Q: The target is a DUF6265 domain-containing protein from an unclassified Sphingomonas, and the binder is a nanobody.

Target sequence: MPLAATGSDDNTGLPEWLAGRWCGADGPQGQTCETWQQAAGGTMLGTSQTVKDGKTVAFEFLRITLEGGIAVYLPQPGGNPPVPFRAVAGKEGVTFVNAAHDYPQRIQYRRVSDMLTAEISLADGSKAMRWTFNRVH

Starting design: EVQLVESGGGLVQPGGSLTLSCAASGSDIDMYDMAWYRQAPGKKRELVAGITGDGSTDYMDSVKGRFTISRDNAKNSVYLQMNSLRAEDTAVYYCAAIFISSPSVLRYWGQGTLVTVSS

The predicted pose of the binder on its target:
């Protein structure tokens, strides 16, 4: 009597490979670290924090949730109300889109080993900006 | 973290001029791109002018040649010189500090200053 795969996996569709602590290079605007918790209850919780000269100069609360099996990225820059971005089909990593937002309209994460790349752009990929992070153990 | 306070709004006749000021506190503005937005009644808030940390500027088409954005990082302040004002420039003007970090755009807003252009 096979009961496997029925109703047991509430995390299917989440980018679970994102879990961990990821820090960029220290630079003139400070250092940004993003931290993502392991998926639980159909949700991944995260934060982003930029520290310069011993002070937090920017932060975000982050979630990725499932809505009807589709991952939804919910950034809250500075704790402001979230702007939702919905996952779209893609080949590498995970891509989230909100064409109604002024900028960004597209957010992509990709992971190779202990390197995480984040990219934002307009929906058509123009005006792209990229960050590279290394995993912190 | 950064707090922004706009000033310089008021009532002005068409063709007149105003200078808007934005004083920042809590953080140095040298790490931010800075911008002025405006919101007229019944309309969406729209970007009017922006200035990057290194001083590059950009303007919405309808204000090019009439408005000038500038920043003085030593005074922690941003300005919008508005010349040749028109009735359609009537709006609440907001200063914004823009921090672009992975992967989000964080915007800090002031409370706004009202500009009214009417005869």

How does this design sit?

A: Mostly through CDR3. With each chain numbered sequentially, not by an antibody scheme, binder F99 rests on target T50 and A58, I100 on M129 and W131, and P103 on E34, Y109 and A118. Binder S104 hydrogen-bonds to target E60, V105 meets Y103 and P104, L106 covers A58 and P77, and R107 salt-bridges D102. In CDR1, M31 touches target V57. All structures and effects on binding here are computational predictions, not measurements.

Q: Can you tell me whether L106H improves affinity?

A: Yes, predicted affinity improves. Histidine lies against target A58 and P77 just as leucine does, so the contacts don't explain the gain. This mutant becomes the parent, the best design so far, on which new edits are made.

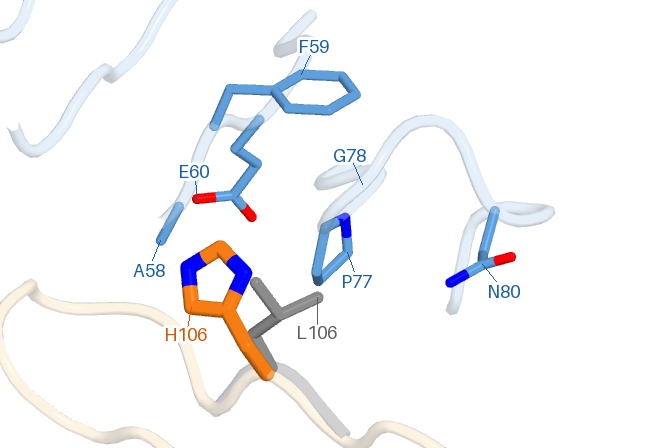
L106H near target A58 and P77, with the old side chain gray, the new one orange and target residues blue. Dashes in these pictures mark polar contacts in a single prediction; the text counts only contacts that most of the models share.

Q: How would S102D change engagement with the target?

A: It weakens predicted engagement, so the parent stays. Serine only grazes target T32, S48 and W131. Aspartate hydrogen-bonds to S48 but brings negative charge close to target E34, and repulsion probably outweighs the bond.

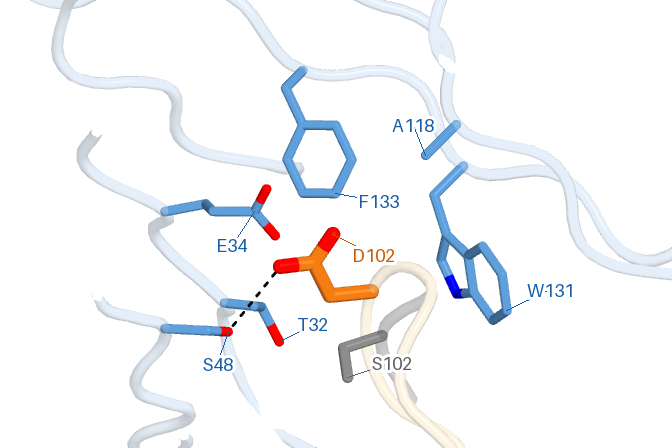
S102D with target T32, E34 and S48.

Q: Does P103G improve binding?

A: No, it makes predicted binding far worse. In the parent, proline nestles against target Y109, A118 and W131; with glycine, the binder has no reliable placement. Losing that packing while loosening the loop may be responsible.

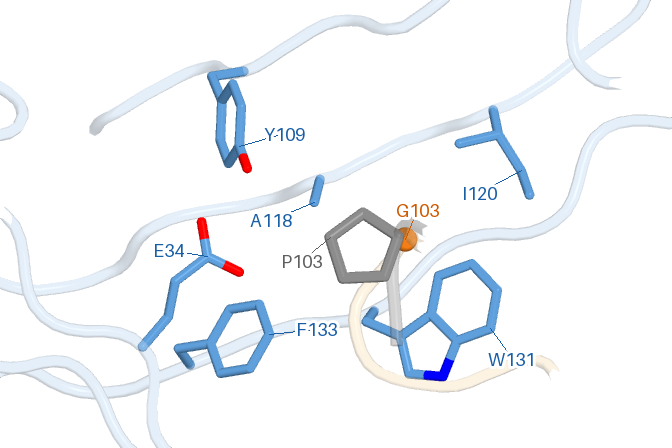
P103G with target Y109, A118 and W131.

Q: Quick check on P103Y: gain, loss, or wash?

A: A large predicted loss. No trustworthy pose emerges, so the new contacts are unknown. A bulky, rigid ring may not fit where proline meets target Y109.

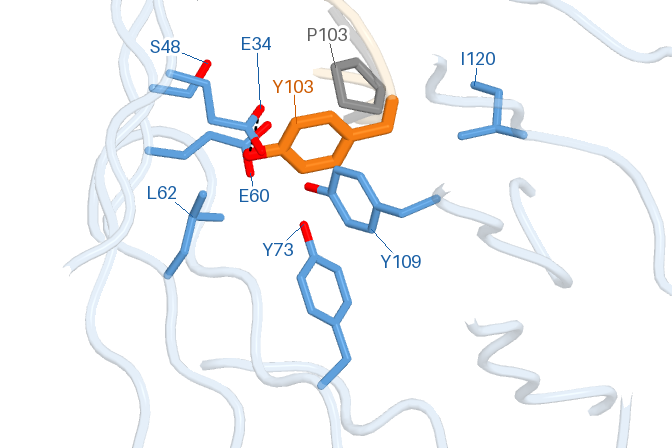
P103Y with target E34, Y73 and Y109.

Q: Can P103F be regarded as beneficial?

A: No, it is predicted to be highly detrimental. The pose is again uncertain. Since phenylalanine lacks tyrosine's hydroxyl, that group alone is unlikely to be the trouble.

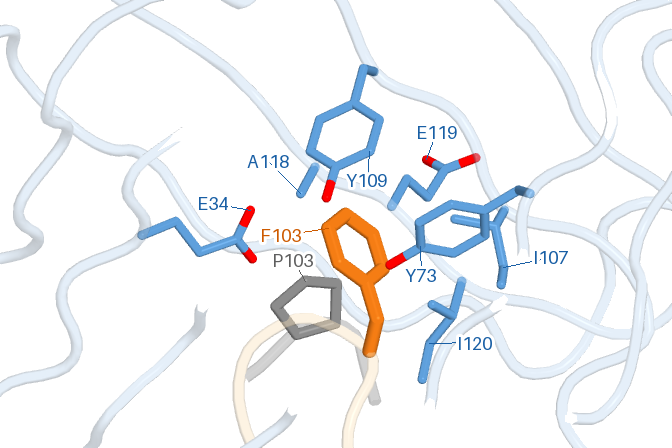
P103F with target Y73, Y109 and A118.

Q: Does affinity improve with S104F?

A: No, predicted affinity drops. The ring reaches a largely nonpolar patch including target P75, P77 and F85, but serine's hydrogen bond to target E60 goes, as does binder M31's backbone bond to target Q29. The added contacts apparently don't compensate.

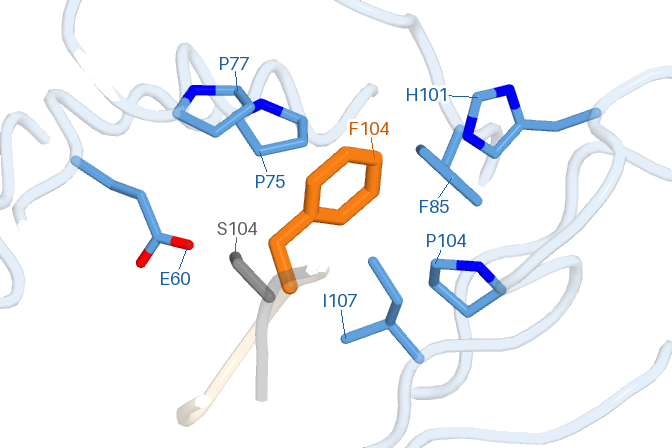
S104F with target E60, P75, P77 and F85.

Q: How would S101F change engagement?

A: It weakens modelled engagement. Serine's backbone hydrogen-bonds to target T32 and W131; phenylalanine keeps only the T32 bond. Its ring leans on target Q29, perhaps displacing binder M31 and F99, which both lose contacts there.

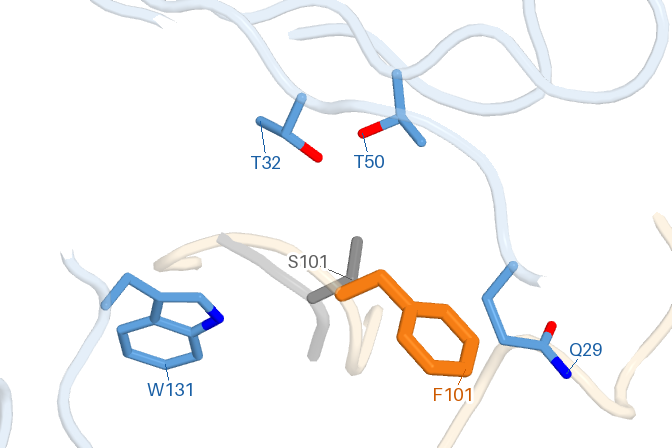
S101F with target Q29, T32 and W131.

Q: Does S101Y improve binding?

A: No, predicted binding is worse. Tyrosine likewise takes over target Q29 and gives up the bond to W131, which also loses its contact with binder I100. Both mutants suggest that this position suits a small residue.

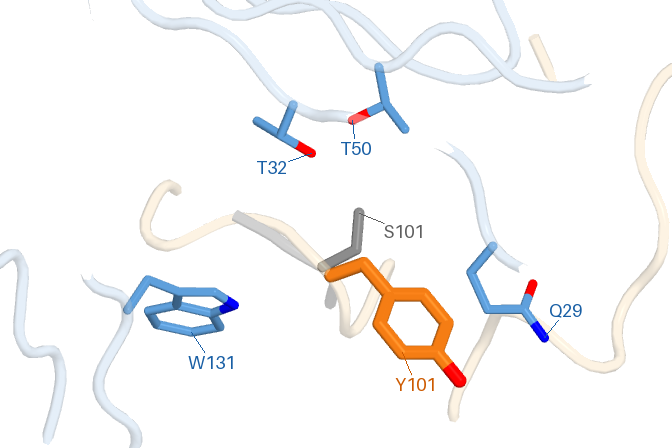
S101Y with target Q29, T32 and W131.

Q: Is R107D a gain, a loss, or a wash?

A: A predicted wash, so it isn't kept. Arginine's salt bridge to target D102 and bond to the target Y103 backbone vanish, and aspartate finds no lasting partner. New hydrogen bonds from binder S101 and S102 may compensate, or the bridge may contribute little.

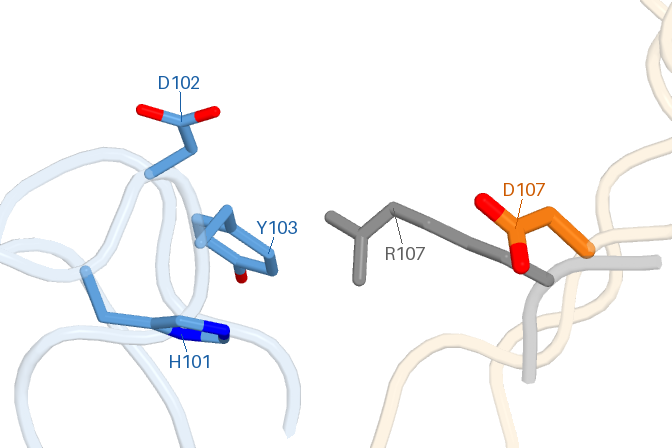
R107D with target D102 and Y103.

Q: Can M31I be considered beneficial?

A: No, it is predicted to be inconsequential. Isoleucine preserves the backbone bond to target Q29 and the contact with V57. Its extra packing against target Q29 and K52 brings no evident benefit, and the parent keeps methionine.

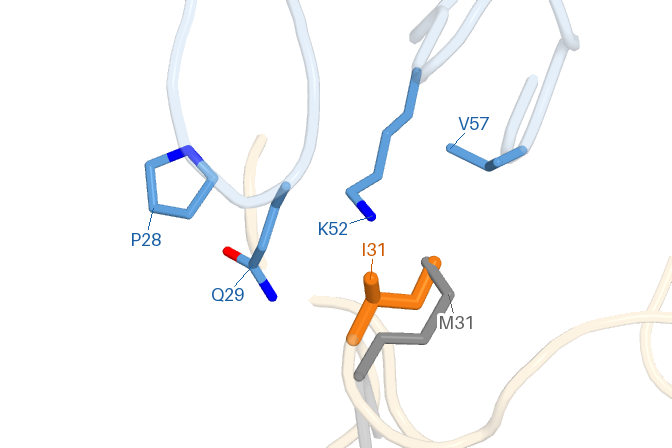
M31I with target Q29, K52 and V57.

Q: Would P103L raise affinity?

A: No, predicted affinity drops sharply. With leucine replacing proline against target Y109, A118 and W131, the binder cannot be placed with confidence. Being hydrophobic seems insufficient here.

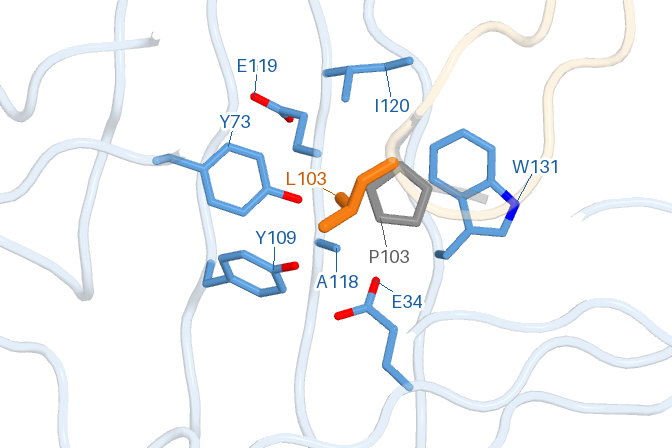
P103L with target Y109, A118 and W131.

Q: What does V105T do to engagement?

A: It weakens computed engagement. Valine sits on target Y103 and P104; with threonine the pose shifts, and the residue meets target P75, F85, P104 and I107. Binder F99, I100 and H106 each lose some packing. A hydroxyl may be poorly suited to these nonpolar surroundings.

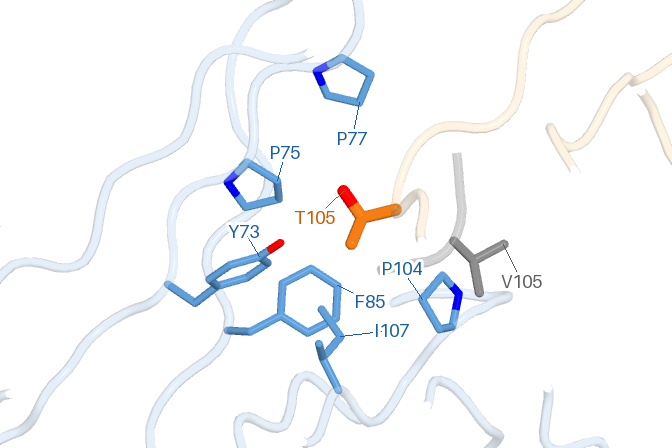
V105T with target P75, F85, P104 and I107, the old binder overlaid on the new pose.

Q: Does F99N improve binding?

A: No, predicted binding is far worse. Phenylalanine spans target Q29, T50, V57 and A58, whereas asparagine yields no dependable pose. A short polar amide probably cannot cover that surface.

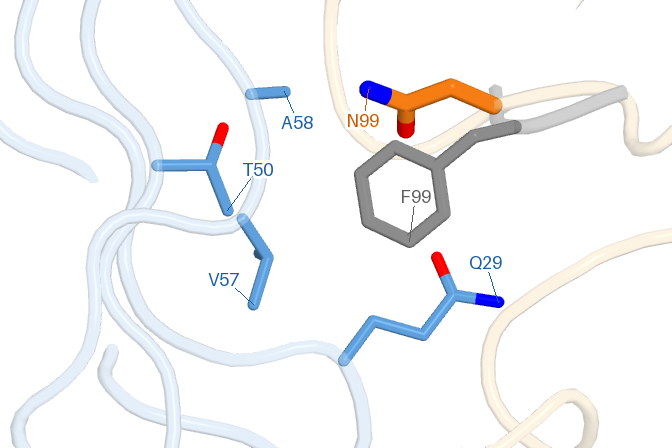
F99N with target Q29, T50, V57 and A58.

Q: And F99G: gain, loss, or wash?

A: A large predicted loss, again without a credible pose. Glycine offers no side chain to the same patch, which supports reading the ring as an anchor.

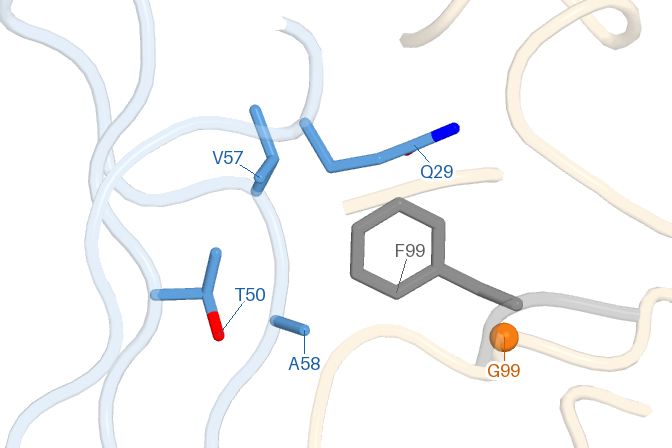
F99G with target Q29, T50, V57 and A58.

Q: Is P103I beneficial for engagement?

A: No, it is predicted to be detrimental, though less so than leucine. Isoleucine retains target Y109 and A118 and adds Y73, I107 and I120, but loses W131. More hydrophobic contact does not appear to be what this pocket needs.

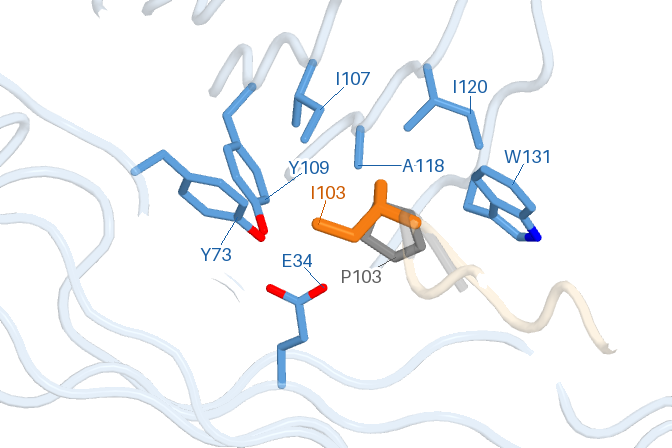
P103I with target Y73, Y109, I120 and W131.

Q: Can you say whether S102L improves affinity?

A: No, predicted affinity is steady. Where serine makes glancing contact, leucine presses against target Y109, A118, W131 and F133. Binder I100, V105 and R107 each lose a contact, however, which may cancel the benefit. The parent still carries only L106H.

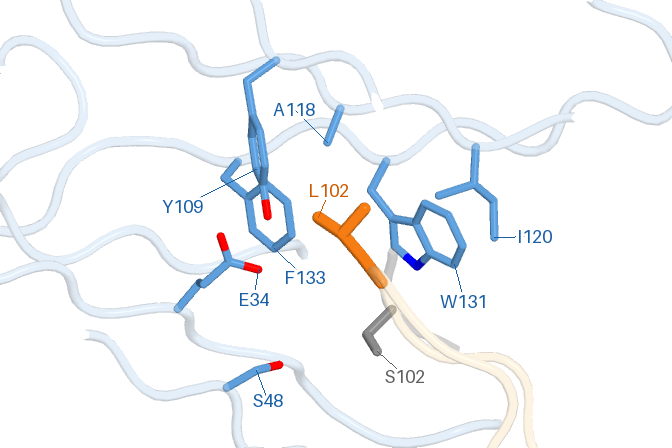
S102L with target Y109, A118, W131 and F133.

Q: How would P103R change engagement?

A: It strengthens predicted engagement, and this mutant becomes the parent. In place of proline's packing on target Y109, A118 and W131, arginine forms salt bridges with target E34 and E60, hydrogen-bonds to S48, Y73 and Y109, and lies along L62, P75 and I107.

Its long, flexible chain probably crosses the nonpolar lining to satisfy acids and hydroxyls, as the uncharged replacements cannot. Elsewhere, binder D30 pairs with target K52 and binder S101 bonds to target E60, while binder V105, H106 and R107 each give up a contact.

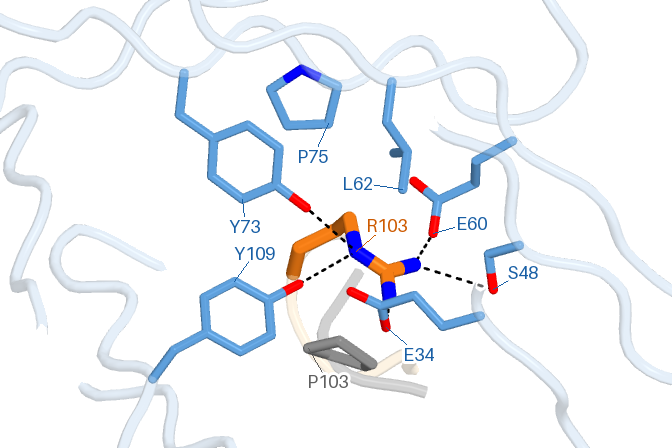
P103R with target E34, S48, E60, Y73 and Y109.

Q: Does G53F improve binding?

A: Yes, predicted binding improves, and the edit is kept. This CDR2 glycine has no consistent contact, whereas phenylalanine rests on the target loop at P28 and Q29. Binder F99 leaves Q29 and, along with binder Y32, engages target V57. The ring plausibly helps by widening the interface beyond CDR3.

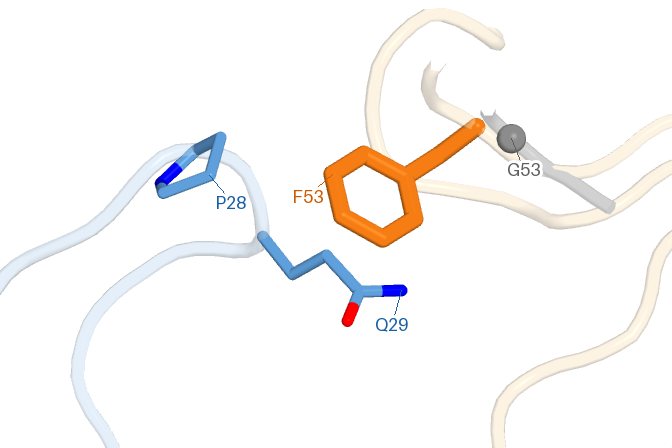
G53F with target P28 and Q29.

Q: Which design ranks best overall?

A: The one combining L106H, P103R and G53F. It is predicted to bind far better than the start, with a confidently modelled interface.

Its sequence: EVQLVESGGGLVQPGGSLTLSCAASGSDIDMYDMAWYRQAPGKKRELVAGITFDGSTDYMDSVKGRFTISRDNAKNSVYLQMNSLRAEDTAVYYCAAIFISSRSVHRYWGQGTLVTVSS

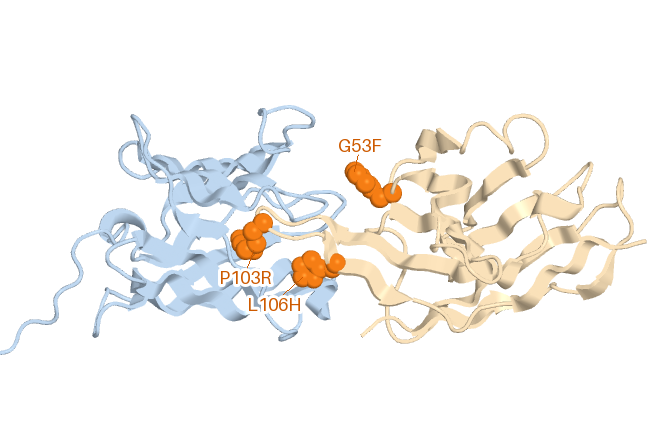
The whole complex, with the target pale blue, the binder pale orange and the side chains from L106H, P103R and G53F as orange spheres.

Q: What does this target want from a binder?

A: The predictions favor a CDR3 anchored by arginine at 103, reaching target E34 and E60, and phenylalanine at 99, covering target T50, V57 and A58. Around these, they favor small serines at binder 101 and 104 that bond to target E60, nonpolar valine at 105 and histidine over leucine at 106. In CDR2, they favor phenylalanine at 53 against target P28 and Q29.

Binder positions 31 and 107 tolerate the replacements tried, and 102 accepts leucine. The predictions disfavor an acid at 102 beside target E34, aromatic rings at binder 101 or 104, threonine at 105, loss of the ring at 99, and glycine or bulky uncharged residues at 103.